# Reading an antibody interface on a bacterial FMN-binding protein

A glutamate projects from a strand of the target, a bacterial FMN-binding protein, and meets both chains of the starting antibody Fv. The surrounding site combines acidic strands with an alanine-rich helix.

Target sequence: MATPTSDYRDGDYAATGWYGGLPSSIDVELTLDDGVVSEVTVTPNATDPTSLDLQRRFAAAVPGVVVGRPIDGLEVGKLAGSSGTPQGFNDALEQIRREAAGLPATSANTAG

Starting antibody: VH: EVQLVESGGGLVQPGGSLRLSCAASGFTISSYSMHWVRQAPGKGLEWVASIFVALGSTSYADSVKGRFTISADTSKNTAYLQMNSLRAEDTAVYYCARKKRLGLDYWGQGTLVTVSS VL: DIQMTQSPSSLSASVGDRVTITCRASQSILNYLAWYQQKPGKAPKLLIYSASTLQSGVPSRFSGSRSGTDFTLTISSLQPEDFATYYCQQMLLQPLTFGQGTKVEIK

Here is the predicted structure of the unmutated complex.
């Protein structure tokens, strides 16, 4: 469920983003300044060479497309040859939006 | 006041093991990634390992993968570096540091590890 | 891995001089770069993060800049206490590699 407020608390956030059927993951660290992404760092969690390469390419590319943008409604599509890793990133963004908006954990995920 | 205090360094023979500790005060490590950086005598800085404490994710330099393990105990506000199969080239001062934003903003004093026959 | 090539390896300068140290990244790292000062026998101290942002408590004579993959640390007027070795570190992709260091000595 989307947050009813667009007011996001400034600060540093982190979440693990999950994607795929097995599932795969990345860690996302992000800084918000007045609702805008001011810094982002993606850390790969994959151990197999192919997935790790895709995650590293995504990690290098994604700051250039998200820094300076509002986190509200932010999503990343296919980037650096990957359509799977962006799903994990968007999963982490949703977790961070909820935390920054101060939403209760039990009620925030009930509407798609 | 933020402080990091390393301990556990010493003299060890090749193939031996040591466990380094990094006790933190003035902040809670669970909100940060904690890093180990080493410096061989007369040499530059080399990043060794990190742990994002809240997420449990770890990362290692290739030179130590499979031999070193970083971990954290949030109840003691302490990070650890377990060093196994030590080699002469692991001889260094080992620093722990906290990452905040895009920098390592606080460092401990370092603990010396000497690997020698 | 991203290599950081730092230059010069050492330099000699007088108190009051403008000192410039450079790092080059082997690929784009955006502004994901930190600068550190290390005095003999001491831990490194963060000076600059995000390429150009001064860490709290660091004198304003220190500054950082970026041009593409080239990064510069400048000391506008060298003081006796600036006698140290300086390192850059890229903060974008692990392993978070350092430059080899620049030793600043008094002439």
């Amino acid at each position: 469920m989307a947050t009813p407020t667009s007011d996001y608390r400034d600060g540093d956030y982190a979440a693990t983003g999950w994607y795929g059927g097995l599932p795969s993951s990345i860690d996302v660290e992000l800084t918000l300044d007045d609702g805008v992404v001011s810094e982002v760092t993606v850390t790969p969690n994959a151990t197999d060479p192919t997935s790790l390469d895709l995650q590293r390419r995504f990690a290098a590319a994604v700051p250039g497309v998200v820094v300076g943008r509002p986190i509200d409604g932010l999503e990343v599509g296919k980037l650096a040859g990957s359509s799977g890793t962006p799903q994990g990133f968007n999963d982490a963004l949703e977790q961070i939006r909820r935390e920054a908006a101060g939403l209760p954990a039990t009620s925030a995920n009930t509407a798609g | 006041e933020v402080q990091l205090v390393e301990s556990g360094g010493g003299l060890v023979q090749p193939g031996g093991s040591l466990r380094l500790s990094c006790a933190a005060s003035g902040f809670t490590i669970s909100s940060y990634s904690m890093h180990w950086v080493r410096q061989a005598p007369g040499k530059g800085l080399e990043w060794v390992a990190s742990i994002f404490v809240a997420l449990g994710s770890t990362s290692y330099a290739d030179s130590v993968k499979g031999r070193f393990t970083i971990s954290a105990d949030t109840s003691k506000n302490t990070a650890y570096l377990q060093m196994n199969s030590l080699r002469a080239e692991d001889t260094a001062v080992y620093y722990c540091a906290r990452k905040k934003r895009l920098g390592l903003d606080y460092w401990g004093q370092g603990t010396l590890v000497t690997v020698s026959s | 891995d991203i290599q950081m090539t730092q230059s010069p390896s050492s330099l000699s300068a007088s108190v009051g001089d403008r000192v410039t140290i450079t790092c080059r990244a082997s690929q784009s790292i955006l502004n994901y770069l930190a600068w550190y000062q290390q005095k003999p026998g001491k831990a490194p101290k963060l000076l600059i993060y995000s390429a150009s942002t001064l860490q709290s408590g660091v004198p304003s004579r220190f500054s950082g800049s970026r041009s593409g993959t080239d990064f510069t640390l400048t000391i506008s007027s060298l003081q006796p206490e600036d006698f140290a070795t300086y390192y850059c570190q890229q903060m974008l992709l692990q392993p978070l590699t350092f430059g080899q260091g620049t030793k600043v000595e008094i002439k």

All structures and effects on binding here are computed predictions, not measurements. Numbering is sequential along each chain. Antibody residues are labelled heavy-chain or light-chain, and all others belong to the target. The starting antibody is the first running best.

## Candidate 1

Problem: Is affinity likely to rise or fall with phenylalanine in place of both heavy-chain Leu102 and light-chain Tyr32, and aspartate in place of light-chain Leu93?

Solution: It is predicted to fall sharply. Originally, heavy-chain Leu102 rests against Glu39, light-chain Leu93 meets Ala59, and light-chain Tyr32 lies against Val40 and Pro63, hydrogen-bonding to the Val40 backbone. The variant cannot be placed reliably, and no single mutation can be blamed.

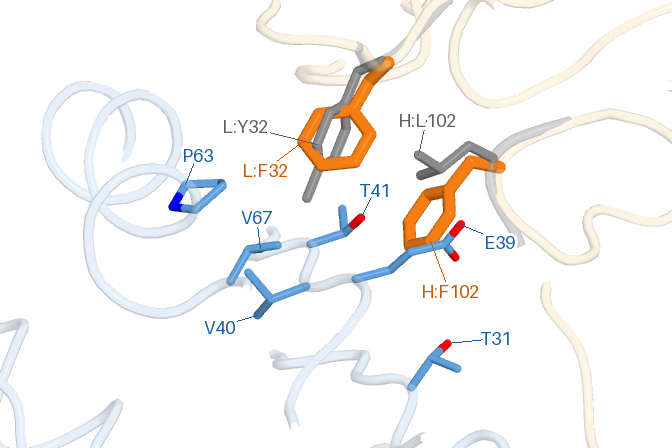
Phenylalanine in place of light-chain Tyr32 and heavy-chain Leu102 is overlaid on the earlier pose near Glu39, Val40 and Pro63, with old side chains gray, new ones orange and target residues blue. In every panel, a dashed line is a polar contact in that particular model; some don't hold up in repeat predictions, and the text doesn't count them.

## Candidate 2

Problem: Compared with the running best, does lysine in place of heavy-chain Ala54 improve binding?

Solution: Yes, predicted binding improves. This CDR-H2 alanine has no steady partner, whereas the long, positive lysine forms a salt bridge with Glu99 and a hydrogen bond to the Ala14 backbone. Heavy-chain Leu55 also gains contact with Ala14. These additions plausibly explain the gain, and this candidate becomes the running best.

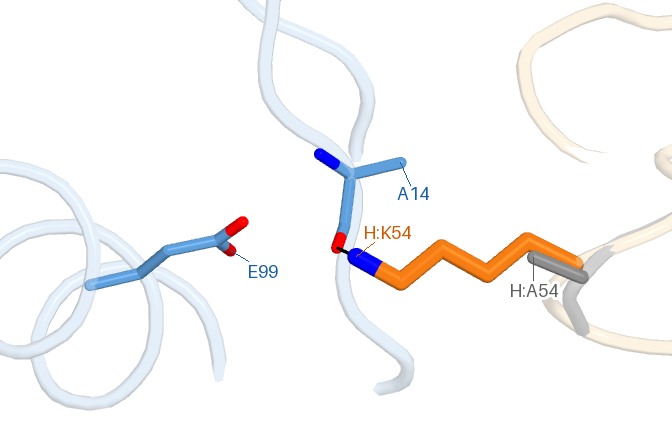
Lysine in place of heavy-chain Ala54 appears with Ala14 and Glu99.

## Candidate 3

Problem: How is binding affected by histidine in place of heavy-chain Lys54, arginine in place of heavy-chain Ser57 and tyrosine in place of light-chain Ser50?

Solution: Very negatively, the prediction says. The mutations remove the new lysine and the serines that hydrogen-bond to Asp27 and Glu39, respectively. Bulky replacements may not fit, but no dependable pose emerges to show this.

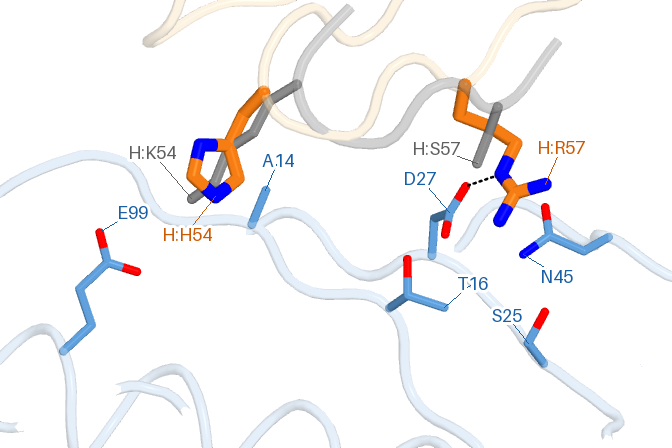
Histidine in place of heavy-chain Lys54 and arginine in place of heavy-chain Ser57 appear with Ala14, Asp27 and Glu99.

## Candidate 4

Problem: Characterise the effect of phenylalanine in place of heavy-chain Ser57, arginine in place of light-chain Tyr32 and asparagine in place of light-chain Ser50.

Solution: Strongly unfavourable: modelled binding suffers. The original residues hydrogen-bond to Asp27, the Val40 backbone and Glu39, respectively. Disturbing those bonds together may be why the variant's placement is uncertain.

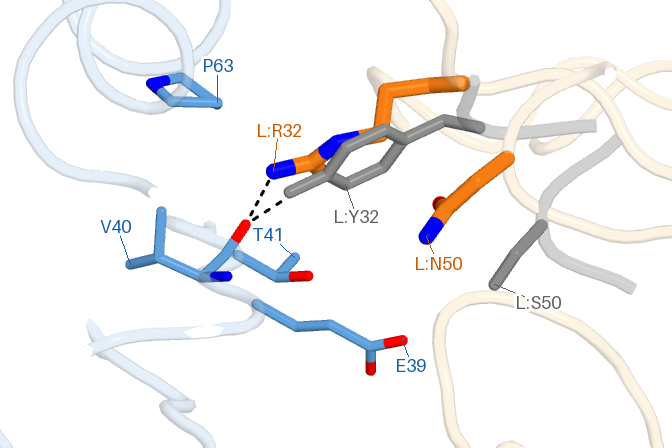
Arginine in place of light-chain Tyr32 and asparagine in place of light-chain Ser50 appear with Glu39, Val40 and Pro63.

## Candidate 5

Problem: Is lysine in place of light-chain Tyr32 an improvement or a regression?

Solution: A large predicted regression. This lone CDR-L1 mutation leaves no trustworthy pose. A flexible, charged lysine probably cannot replace a ring that lies against Pro63 while presenting a hydroxyl to the Val40 backbone.

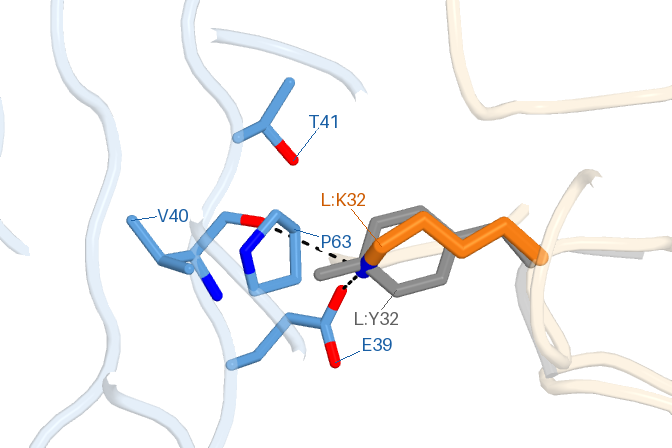
Lysine in place of light-chain Tyr32 appears with Val40 and Pro63.

## Candidate 6

Problem: Is the antibody likely to gain or lose affinity with tyrosine in place of heavy-chain Phe52?

Solution: Likely neither; predicted affinity roughly holds. Either ring sits against Ala14 and Glu29, so the added hydroxyl seems to contribute little. The running best keeps phenylalanine in CDR-H2.

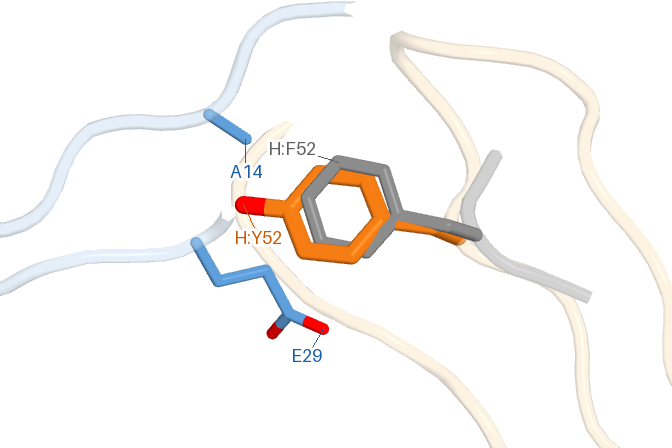
Tyrosine in place of heavy-chain Phe52 appears with Ala14 and Glu29.

## Candidate 7

Problem: Does binding improve with serine in place of heavy-chain Phe52, asparagine in place of heavy-chain Leu55 and isoleucine in place of light-chain Leu92?

Solution: No, computed binding declines steeply, and the antibody sits differently. Serine loses the ring's contacts with Ala14 and Glu29. Asparagine trades packing against Ala14, Ala15 and Asp27 for a hydrogen bond to Thr16, while isoleucine meets Pro44 and Arg56 instead of Ala60. Lost nonpolar packing is a plausible cause.

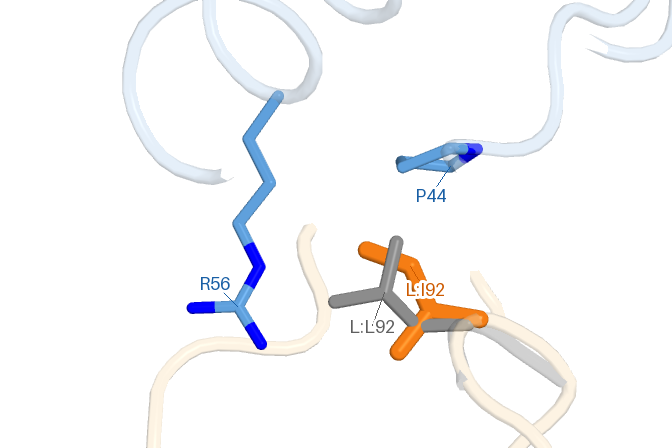
Isoleucine in place of light-chain Leu92 appears with Pro44 and Arg56, the old antibody overlaid on the new pose.

## Candidate 8

Problem: How does binding respond to proline in place of heavy-chain Ser57, phenylalanine in place of light-chain Tyr32 and isoleucine in place of light-chain Pro95?

Solution: It is predicted to weaken greatly, with no convincing pose. The hydroxyls that bond to Asp27 and Val40 disappear. Light-chain Pro95 only grazes Arg56, but adding or removing proline may reshape a loop. These effects cannot be separated.

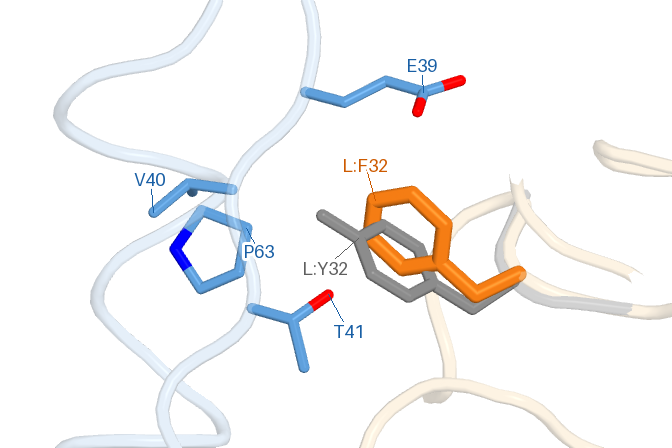
Phenylalanine in place of light-chain Tyr32 is overlaid on the earlier pose near Val40 and Pro63.

## Candidate 9

Problem: Characterise the effect of threonine in place of heavy-chain Arg101.

Solution: Unfavourable: predicted binding suffers. This CDR-H3 arginine forms a salt bridge with Asp12 and leans on Glu39. Short, neutral threonine merely brushes Glu39, suggesting that this acidic patch rewards reach and positive charge.

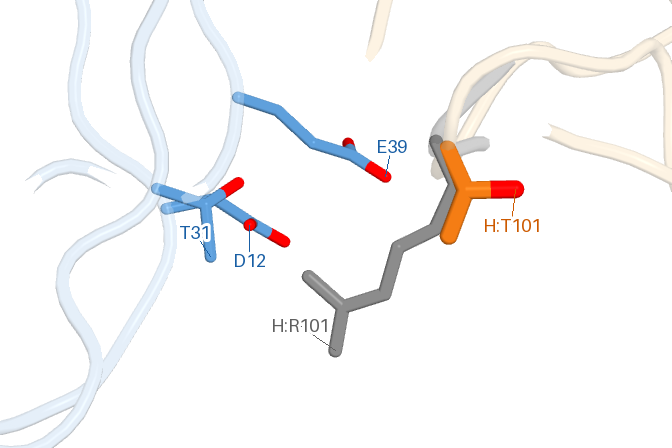
Threonine in place of heavy-chain Arg101 appears with Asp12, Thr31 and Glu39.

## Candidate 10

Problem: Is it an improvement or a regression to put arginine in place of heavy-chain Ser57, leucine in place of light-chain Tyr32 and alanine in place of light-chain Pro95?

Solution: A large regression in modelled binding. The side chains bonding to Asp27 and Val40 are replaced, as is the proline skimming Arg56. Arginine could in principle pair with Asp27, but no reliable structure supports that.

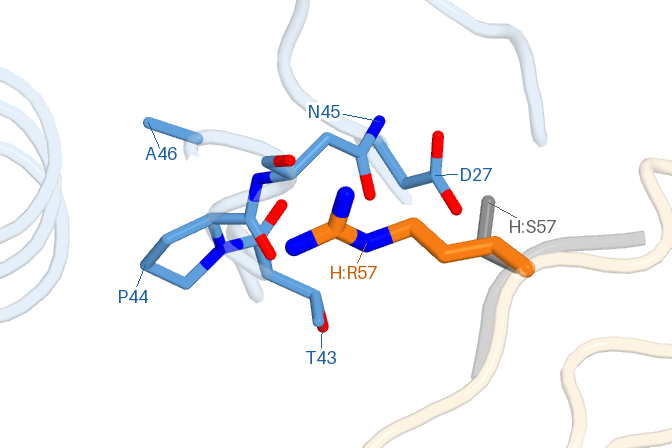
Arginine in place of heavy-chain Ser57 is overlaid on the earlier pose near Asp27 and Asn45.

## Candidate 11

Problem: Assess the likely affinity change with serine in place of heavy-chain Leu55, phenylalanine in place of light-chain Leu30 and lysine in place of light-chain Tyr32.

Solution: A large loss is expected, and the pose shifts. Serine bonds to Thr16 instead of covering Ala14, Ala15 and Asp27. Phenylalanine meets Ala60 rather than Pro63, and lysine only grazes Ala59, abandoning Val40 and Pro63.

Heavy-chain Ser31 and heavy-chain Tyr32 gain hydrogen bonds to Asp12, apparently too little compensation. Heavy-chain Lys54 and Ser57 lose their hydrogen bonds, and heavy-chain Leu102 leaves Glu39.

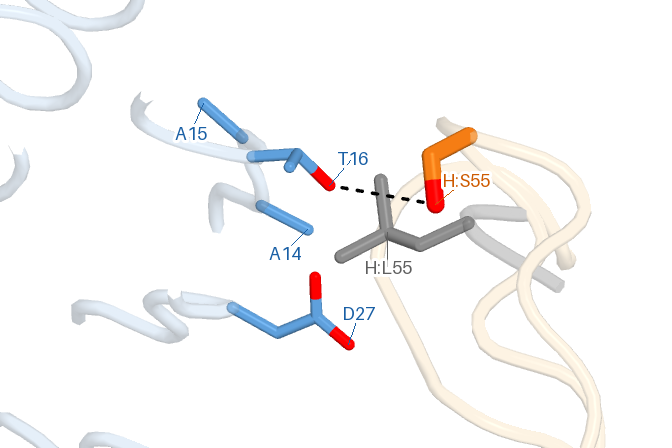
Serine in place of heavy-chain Leu55 appears with Ala14, Ala15, Thr16 and Asp27.

## Candidate 12

Problem: Does binding improve with lysine in place of heavy-chain Ser57, arginine in place of heavy-chain Leu102 and leucine in place of light-chain Tyr32?

Solution: No, predicted binding drops sharply, and no credible pose emerges. The original residues contact Asp27, Glu39, and Val40 with Pro63, respectively. Any attraction between the new positive charges and those acids seems unable to offset the disruption.

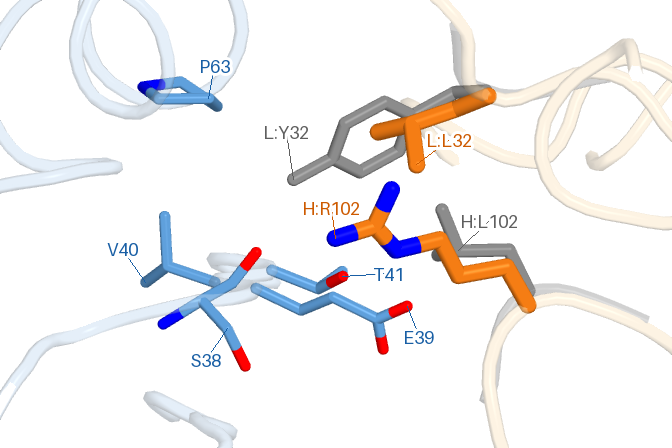
Arginine in place of heavy-chain Leu102 and leucine in place of light-chain Tyr32 are overlaid on the earlier pose near Glu39, Val40 and Pro63.

## Candidate 13

Problem: How is binding affected by aspartate in place of light-chain Leu92?

Solution: Very negatively in the prediction, which cannot place the antibody with certainty. This CDR-L3 leucine covers Ala60 on the helix. Aspartate would probably have to shed water beside a methyl group that offers its charge nothing.

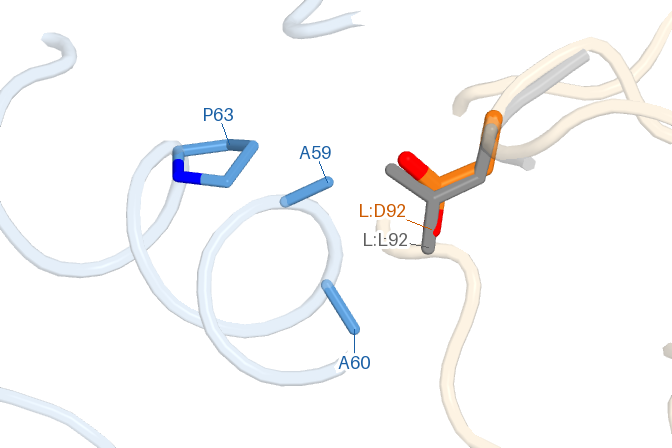
Aspartate in place of light-chain Leu92 is overlaid on the earlier pose near Ala59, Ala60 and Pro63.

## Candidate 14

Problem: Characterise the effect of phenylalanine in place of light-chain Leu92.

Solution: Strongly unfavourable for computed binding. Like leucine, the ring contacts Ala60, but light-chain Gln94 loses its backbone hydrogen bond to Arg56. Extra bulk may nudge the loop, suggesting that shape matters as well as hydrophobicity.

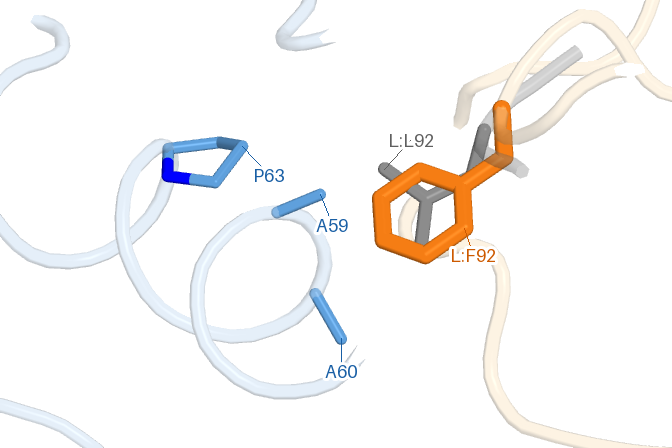
Phenylalanine in place of light-chain Leu92 appears with Ala59, Ala60 and Pro63.

## Candidate 15

Problem: Is it an improvement or a regression to put alanine in place of heavy-chain Val53, tyrosine in place of light-chain Leu30 and leucine in place of light-chain Met91?

Solution: A predicted improvement, and the new running best. Tyrosine keeps leucine's Pro63 contact, adds Gly64 and hydrogen-bonds to the backbones of Ala60 and Ala61. Light-chain Tyr32 regains packing against Val40. Heavy-chain position 53 has no steady contact before or after, and light-chain Leu91 gains only a faint one with Thr41. The new tyrosine offers a plausible explanation, but no candidate tests it alone.

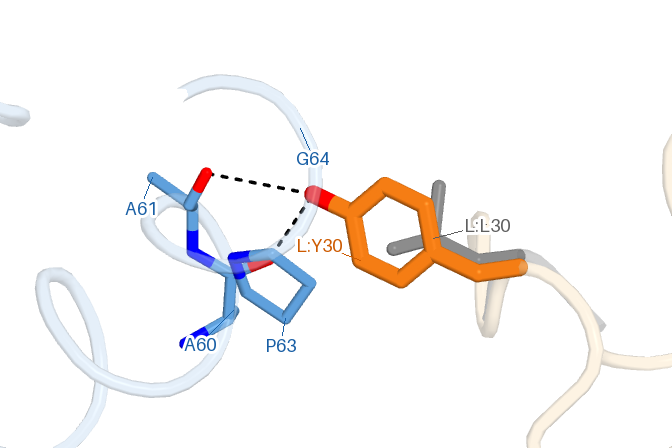
Tyrosine in place of light-chain Leu30 appears with Ala60, Ala61, Pro63 and Gly64.

## What the target wants

Candidate 15 is the overall best, with predicted binding far better than the starting antibody's. It carries heavy-chain Ala53 and Lys54, and light-chain Tyr30 and Leu91.

Final antibody: VH: EVQLVESGGGLVQPGGSLRLSCAASGFTISSYSMHWVRQAPGKGLEWVASIFAKLGSTSYADSVKGRFTISADTSKNTAYLQMNSLRAEDTAVYYCARKKRLGLDYWGQGTLVTVSS VL: DIQMTQSPSSLSASVGDRVTITCRASQSIYNYLAWYQQKPGKAPKLLIYSASTLQSGVPSRFSGSRSGTDFTLTISSLQPEDFATYYCQQLLLQPLTFGQGTKVEIK

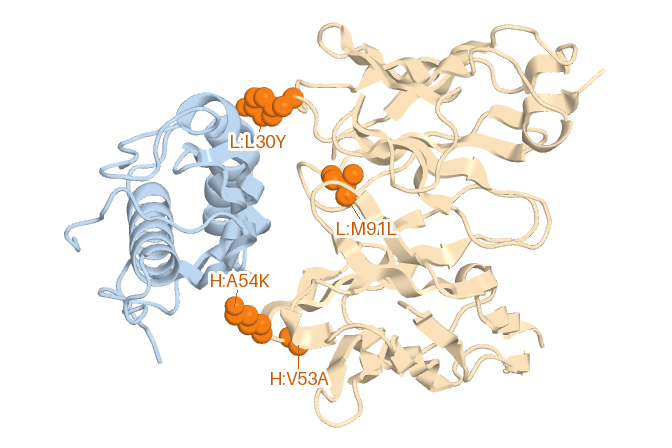
The final complex shows the target in pale blue, the antibody in pale orange and the side chains changed from the start as orange spheres.

Around Pro63, the predictions favour tyrosines at light-chain positions 30 and 32, each combining ring packing with hydrogen bonding to the target backbone. Light-chain Leu92 and Leu93 cover the helix alanines, while the light-chain Gln94 backbone engages Arg56.

Across the strands, they favour an aromatic ring at heavy-chain position 52 and retain heavy-chain Leu55 and Leu102 for packing and small, polar heavy-chain Ser57 for Asp27, although those last three are changed only in combinations. Long, positive side chains suit the acids: in the final model, heavy-chain Lys99 pairs with Glu29, and heavy-chain Arg101 with Glu39 rather than its earlier partner, Asp12. Heavy-chain Lys54 improves predicted binding on arrival, though its contacts are not evident in the final interface.

The predictions argue against lysine at light-chain position 32, aspartate or phenylalanine at light-chain position 92, threonine at heavy-chain position 101, and replacing several established contacts at once.